# A nanobody's loops against a Pseudomonas oxidoreductase

The starting design is a nanobody that rests all three of its binding loops, the CDRs, on a loop-rich surface of a Pseudomonas oxidoreductase from the short-chain dehydrogenase/reductase family. All structures here are computer models, and all binding effects are predicted from them, not measured.

Target sequence: MNFNEETVLITGGASGMGASHVRAFHALGANVVIADIASGLGQELSEELGDRALYVHLDVADEGSWRSAVAATNVTFGATSVLINNAGIIGIEALDADDSGLFRKMLDINLTGSYLGIAAVIGDMRKRGGGAIVNIASTAAVRGYPLASAYCASKWGVLGLTKAAALELAHDNIRVNAVLPGPVQTPMTAPHDLSAVLSVQPIARAAQPEEISRMVTFLAHRDSGYITGAEFLVDGGSTLGSIPKNWRELHK

Starting nanobody: QVQLVESGGGLVQAGGSLKVSCAASGRTVSYMDMAWFRQAPGKEREFVSGINFFGGTNYADSVKGRFTISRDNTKNTVSLQMDSLKPEDTAVYYCAARFFYSESPSIPGEYDYWGQGTQVTVSS

A model of the two together, with the target as the first chain:
Amino acid sequence: MNFNEETVLITGGASGMGASHVRAFHALGANVVIADIASGLGQELSEELGDRALYVHLDVADEGSWRSAVAATNVTFGATSVLINNAGIIGIEALDADDSGLFRKMLDINLTGSYLGIAAVIGDMRKRGGGAIVNIASTAAVRGYPLASAYCASKWGVLGLTKAAALELAHDNIRVNAVLPGPVQTPMTAPHDLSAVLSVQPIARAAQPEEISRMVTFLAHRDSGYITGAEFLVDGGSTLGSIPKNWRELHK
Amino acid sequence: QVQLVESGGGLVQAGGSLKVSCAASGRTVSYMDMAWFRQAPGKEREFVSGINFFGGTNYADSVKGRFTISRDNTKNTVSLQMDSLKPEDTAVYYCAARFFYSESPSIPGEYDYWGQGTQVTVSS
């Protein structure tokens, strides 16, 4: 598997899972565009990777920012052939809390930002004769979490966007799929808090970012040409159901 | 409306210790990403340390191993314990908050609420 001569734009690419995606595509021969608001981290990653890496500033909720990022991509590498909609935020807030703007902000970043990305790249993908789009959703797209109504709504919306875009763009040879990660180990995640959540998960650990990136690169690759409009859980079985902690002892 | 008030600044000799605290009102600190930034005269505001609402902590390389961020949900405060202080740690220290988690804690523009700052001066 290689991505030679592909131009891959990764939103939120300067850190966390996004940086893992950037590294994975770069190692497979792609030109990678690290699109992030974090200019310091993004420039550091671009310099580390050297050739075939470009940092661009991108606020995914701002249409003008998308135009600038796509223009810079075109000048450096040519048309975007793969888009990874990875940028996102998560917040918690009770339903009866004062209107803080958080609900709207999460929809704007997580959902509208993904839509704007698709809109920004599909013209160039059509001219190239095709492309691939991978939206990073979440297990929160298929199950609820208390205090996370905005996050759940935004990620469920990403699945709807994925299906609509896949249907609309199939004739253009543009595929659109979603990856639904469970908990992922990043430097910003407190290990202690994760252990409580993970105790009821069939694969009782968080994923390494690279485990998510393997699915992302698989879906984006030209050999996945029959896969569109699909949702891929990479969640250690966390959404399958509930089992008693001692179920094995109950059957002895 | 969230309000943040810093306290605990002062003058300390090099090698000494100081604790600065940020009292929050209007929202529980465990529902916010909280951070400390600092600004020395003639320099830009820089990230020092953060604590997200998952409990994860992050530190700038220049302070790692010397500074410890913590929060107290009972007092609704976030504190920064600063040990082994150096003259280059002299700055106004600002508490900041945002209502969401992001992988990039170091971007001042993502923080909507700021305290007025507290001066820390480290003498030679």

Residues are numbered sequentially along each chain, not by an antibody scheme. In CDR1, R27 forms a salt bridge with target E93, and Y31 lies against target I92. In CDR2, F53 and F54 cover target I90 through I92, while N52 and N58 meet target M188. CDR3 reaches furthest, from target L102 across I89 and I90 to G16, I37 and A38.

Each variant is built on the baseline, the best design so far, and compared with it. Substitutions always belong to the nanobody.

## The E93 salt bridge and the I89 patch

The pair R27->K and F100->M is predicted to be strongly damaging. In the baseline, R27 pairs with target E93 and hydrogen bonds to the I92 backbone, while F100 lies against target I89 and K105. Lysine keeps the charge but loses arginine's forked hydrogen-bonding group, and methionine is more flexible than a ring. Either could matter, but the variant has no reliable modelled position to inspect.

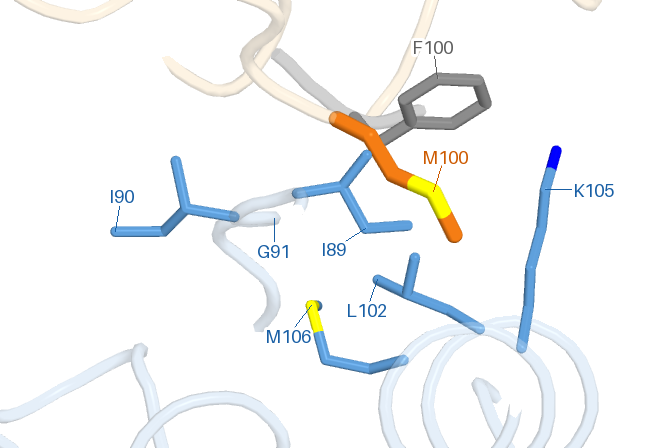
F100->M near target I89, L102 and K105, with the old side chain in gray, the new one in orange and target residues in blue. In every panel, a dashed line is a polar contact in that particular model; only those that persist from model to model count as bonds in the text.

## Small residues in CDR2 and CDR3

Combining G56->R with S104->F is also predicted to be very damaging. G56 only grazes target M188 and A190, and S104 sits lightly by target S15, D36, A38 and L41. The variant finds no convincing fit, perhaps because these small residues occupy places with little spare room.

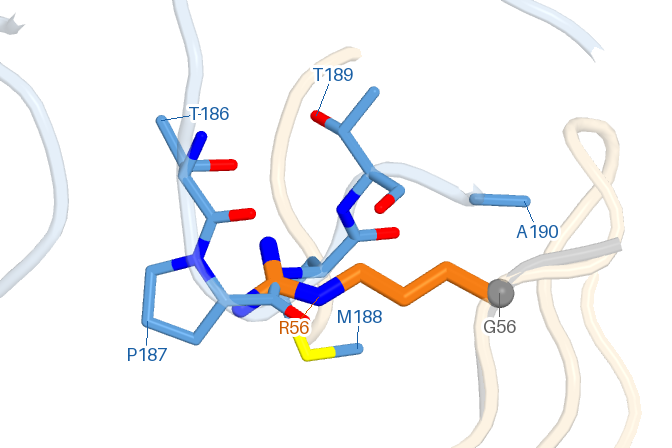
G56->R beside target T186 through A190, with the variant laid onto the baseline pose.

For G55->L, S102->G and I107->N, the prediction is severely damaging. G55 skims target A190 and D193, S102 skims target I89, and I107 nestles against target I37 and A38. The new contacts are uncertain. A polar asparagine may suit that nonpolar patch poorly, and removing one glycine while adding another could alter both loops.

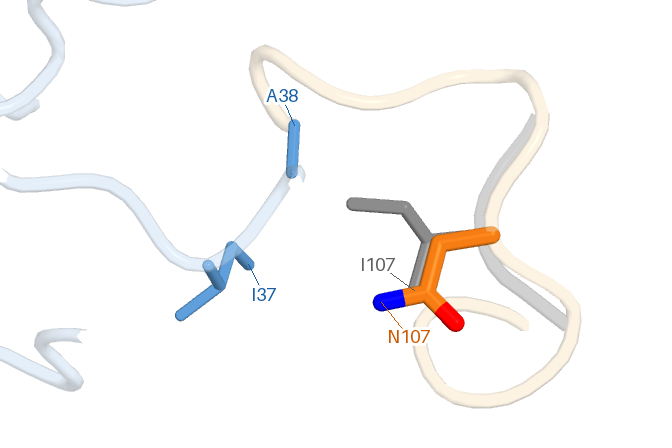
I107->N near target I37 and A38, superimposed on the baseline pose.

## Along the target's I89 to I92 loop

Y31->W together with N52->L is predicted to be damaging. Y31 normally leans on target I92, and N52 hydrogen bonds to the backbone of target M188. A leucine side chain cannot make that bond, and tryptophan needs more space than tyrosine, though without a dependable pose these remain guesses.

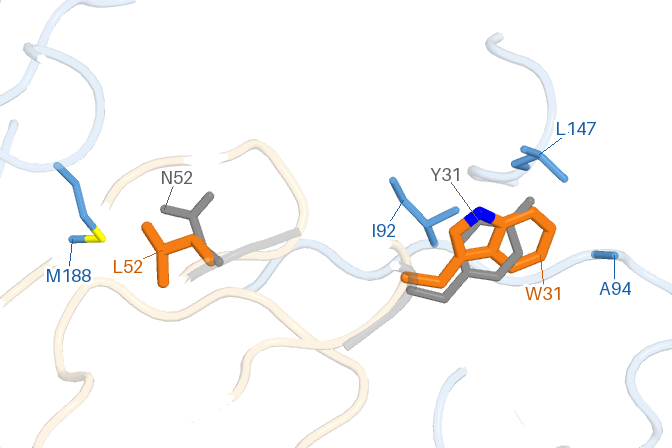
Y31->W and N52->L with target I92, A94, L147 and M188.

A variant carrying G55->M, F100->L and E110->S is predicted to be highly damaging, and cannot be placed with confidence. It enlarges the glycine near target A190, removes the ring against target I89 and K105, and shortens the side chain touching target I37. Leucine is still hydrophobic, so if position 100 is responsible, shape probably matters too.

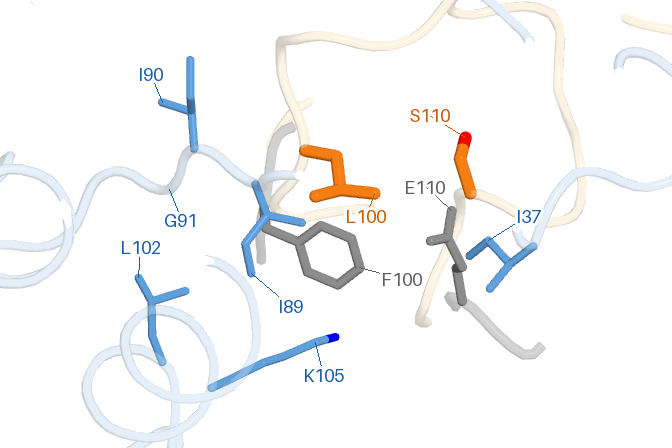
F100->L and E110->S with target I37, I89, L102 and K105.

The prediction for F53->W, F100->N and I107->V is strongly damaging. The original residues cover target G91 and I92, I89 and K105, and I37 and A38, respectively. No clear binding arrangement emerges for their replacements. Exchanging F100's ring for a small polar amide is the sharpest chemical change and a plausible cause.

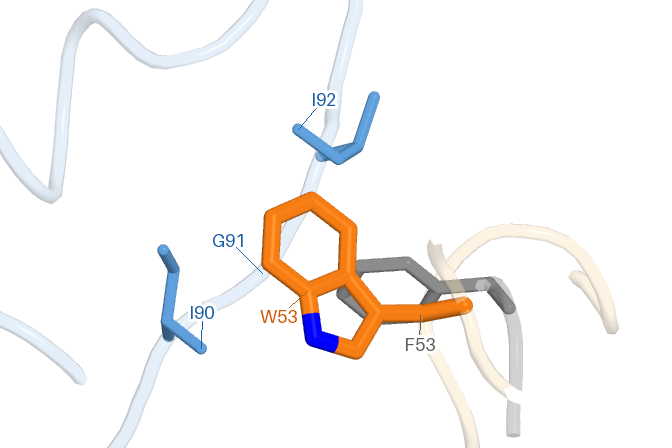
F53->W beside target I90, G91 and I92.

Pairing F53->M with S102->T is predicted to be advantageous. M53 keeps the contacts with target G91 and I92, so a ring seems unnecessary there. T102 now rests against target I89, which serine only brushed, plausibly through its extra methyl group. Nearby, nanobody S104 gains a hydrogen bond to target S15. Both substitutions enter the baseline.

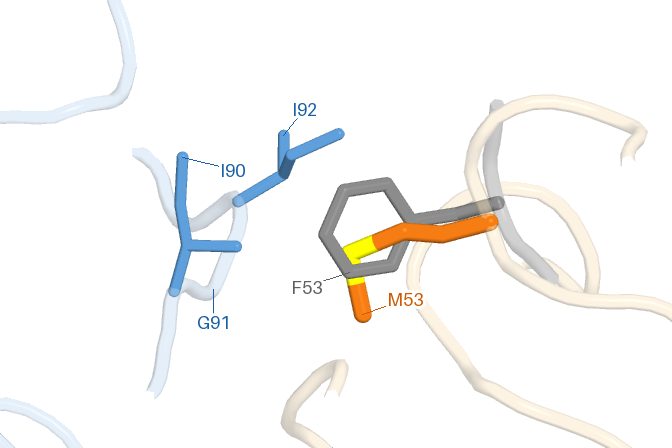
F53->M beside target I90, G91 and I92.

The combination N52->S, F99->L and I107->V is predicted to be advantageous as well. S52 keeps the hydrogen bond to the target M188 backbone and adds close packing there. L99 holds target L102 but lets go of S100, and V107 still covers target I37 and A38.

Elsewhere, F54 gains contact with target T189, and backbone-to-backbone hydrogen bonds form from F54 to target A190 and from G56 to target M188. The smaller serine may let CDR2 settle closer, outweighing the lost contacts of M53 with target G91 and E110 with target I37. All three substitutions carry forward.

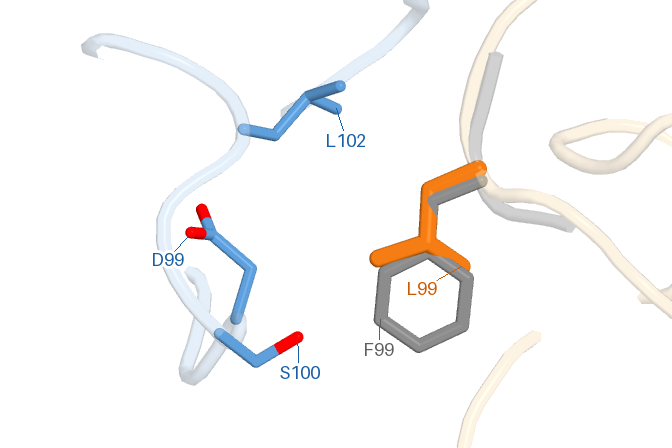
F99->L near target D99, S100 and L102.

## Between target S15 and T186

Together, T28->P, Y31->F and E103->D are predicted to be tolerated, leaving the design about level. Position 28 has no lasting target contact either way, and F31 meets target I92 without tyrosine's hydroxyl. The shorter D103 stops packing against target T186 but keeps its hydrogen bond there and its contacts with target S15 and G16. The baseline stays as it is.

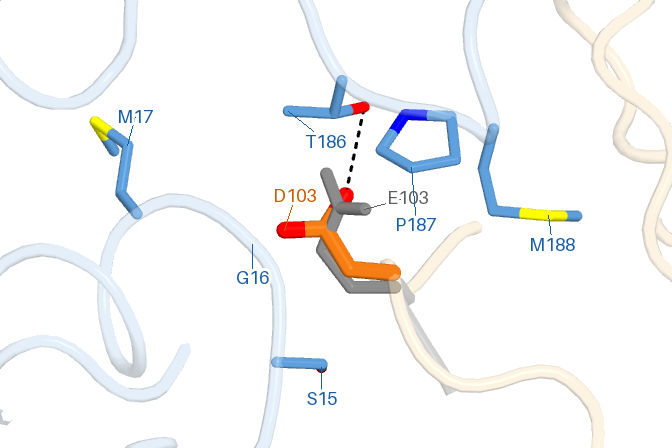
E103->D among target S15, G16 and T186.

With N58->G, E103->D and P108->L, the predicted effect is advantageous. G58 gives up most of asparagine's contact with target M188, D103 behaves as in the previous variant, and position 108 makes no steady contact before or after. These contacts do not explain the gain, although a change in loop flexibility might. All three join the baseline.

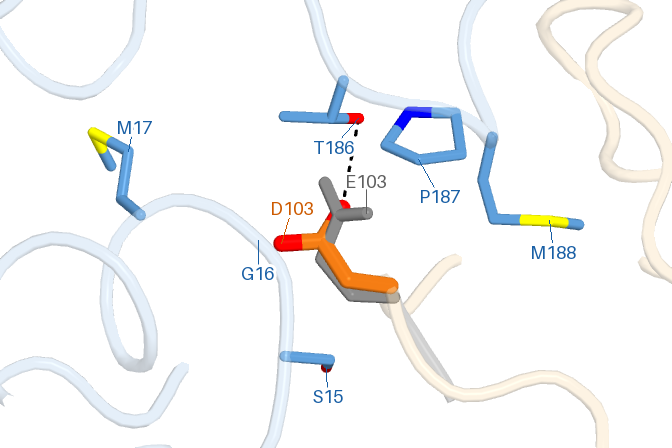
E103->D between target S15 through M17 and T186 through M188.

## Around target M188 and the hydrophobic patches

F54->Q, G56->E and P105->S are together predicted to be severely damaging. In the baseline, F54 spans target I90, I92 and T189 and bonds to the A190 backbone, while G56 bonds to target M188 and P105 rests against it. The variant has no trustworthy pose. Polar replacements probably weaken the packing, and a side chain at 56 may disturb the backbone pairing.

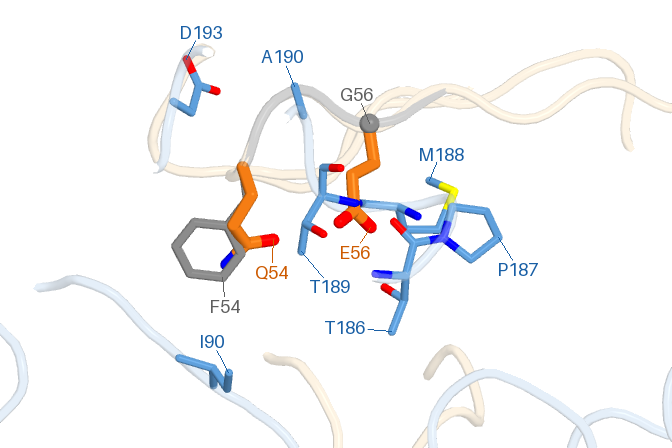
F54->Q and G56->E near target I90, M188, T189 and A190, laid onto the baseline pose.

A variant with M53->S, F100->M and V107->E is predicted to be very damaging. The replaced residues cover target I92, the I89, L102 and K105 cluster, and the I37 and A38 patch. Where the variant sits is unresolved, but shrinking one nonpolar side chain, removing a ring and introducing a charge could weaken all three sites.

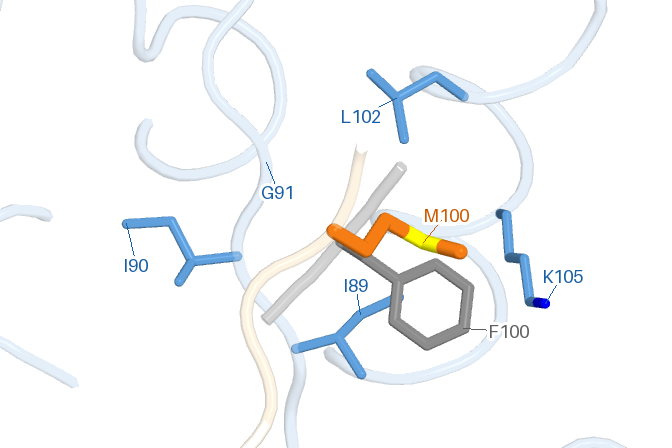
F100->M near target I89, L102 and K105.

The pair G50->L and T57->Y is predicted to be damaging. L50 presses against target M188, which glycine hardly reached, but S52 loses its packing there. T57 grazed target P187 and M188, whereas Y57 grazes only P187. Nanobody D61 also loses its close approach to the like-charged target E44, which should help. The added bulk may unsettle CDR2 enough to outweigh these gains.

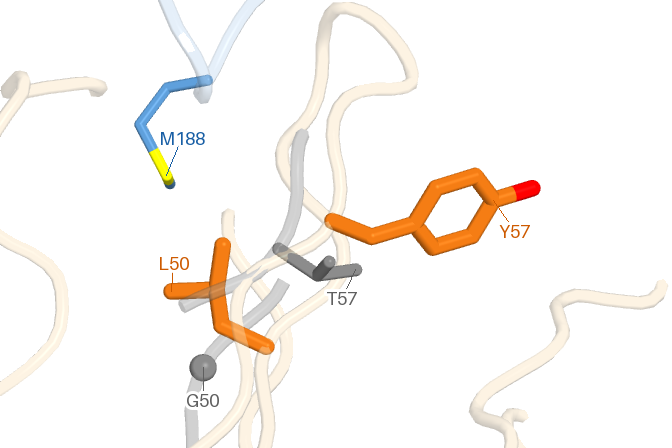
T57->Y and G50->L around target M188.

## The middle of CDR3

For Y31->F, Y101->T and T102->Y, the predicted effect is strongly damaging, with no reliable placement. Y101 normally bridges target I90 and M188, hydrogen bonding to the I90 backbone and to T186, while T102 fits against target I89. Threonine probably cannot span that gap, and tyrosine may crowd position 102. Y31->F, beside target I92, appeared in a tolerated variant and is the less likely cause.

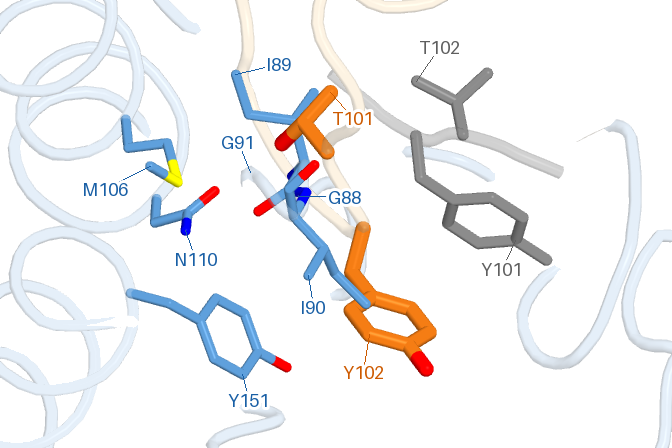
T102->Y and Y101->T near target G88, I89, I90 and Y151, overlaid on the baseline pose.

Introducing F100->V, D103->S and S104->I is predicted to be highly damaging. V100 keeps target I89 but no longer reaches L102 or K105. S103 loses the hydrogen bond to target T186 and only skims S15, G16 and M188. I104 trades a hydrogen bond to target S15 for packing against S15 and L41.

Nanobody V107 also comes away from target I37 and A38, suggesting a broadly loosened CDR3. A new contact from Y31 to target L147, and the separation of D61 from target E44, apparently do not compensate.

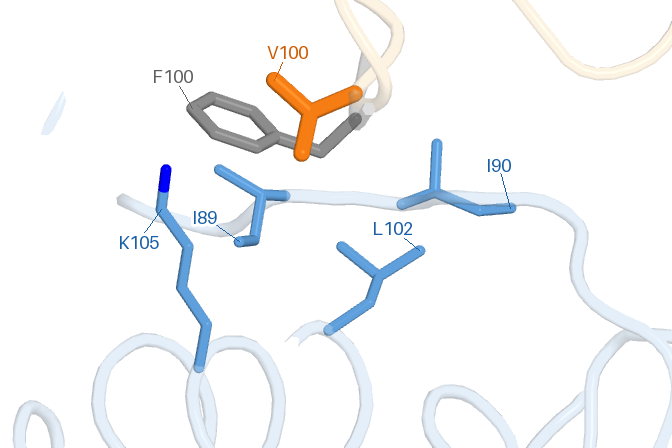
F100->V with target I89, I90, L102 and K105.

D103->H with P105->I is predicted to be tolerated, with essentially no net change. H103 leaves target G16 and T186, instead lying against G12 and S15 and hydrogen bonding to S15 and D36. I105 covers target M188 as proline did. T102 gains a bond to the target G88 backbone, while S104 loses its bond to target S15, and packing is lost between S52 and target M188 and between F100 and target L102. Gains and losses seem to cancel, and neither substitution is kept.

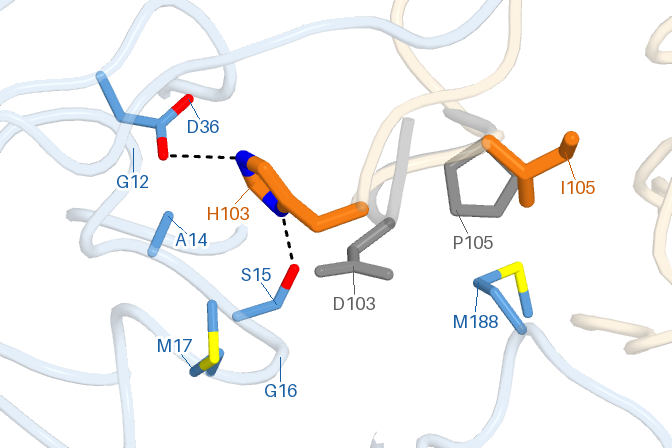
D103->H and P105->I among target G12, S15, G16, D36 and M188.

## The whole interface

The best design carries N52->S, F53->M, N58->G, F99->L, S102->T, E103->D, I107->V and P108->L. It is predicted to be far better than the start, with a confidently modelled interface. In that model, nanobody E110 again touches target I37, and target D193 takes a salt bridge from framework R71 and a hydrogen bond from the G55 backbone.

Final nanobody: QVQLVESGGGLVQAGGSLKVSCAASGRTVSYMDMAWFRQAPGKEREFVSGISMFGGTGYADSVKGRFTISRDNTKNTVSLQMDSLKPEDTAVYYCAARLFYTDSPSVLGEYDYWGQGTQVTVSS

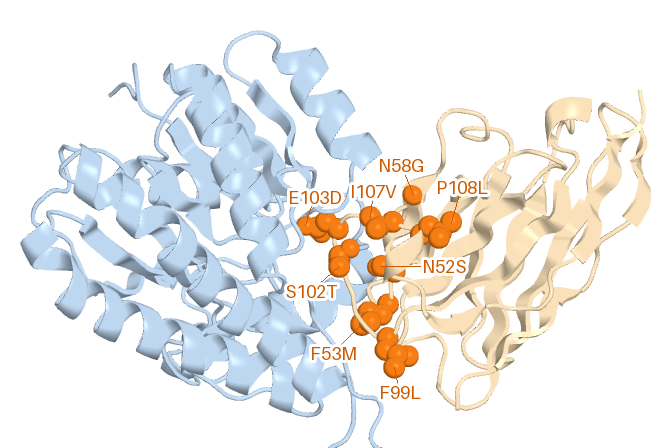
The final complex, with the target in pale blue, the nanobody in pale orange and side chains that differ from the start as orange spheres.

Because every variant combines substitutions, preferences at single positions are inferences. The predictions favor an aromatic core of nanobody F54, F100 and Y101 over the target's I89 to I92 loop and M188. Every variant replacing one of these is predicted to be strongly damaging, even when position 100 stays hydrophobic.

Around that core, they favor nonpolar side chains of moderate size: methionine at 53, leucine at 99, proline or isoleucine at 105 and valine at 107. Small hydroxyl-bearing residues suit 52, 102 and 104. Position 103 accepts glutamate, aspartate or histidine, each of which finds a hydrogen bond. In CDR1, they support keeping R27 against target E93, with tyrosine or phenylalanine at 31.

The predictions disfavor added bulk at nanobody G50, G55, G56 and S104, and polar side chains facing target I37 and A38. The favored binder covers this target's hydrophobic patches while keeping its turns compact enough for the two backbones to meet.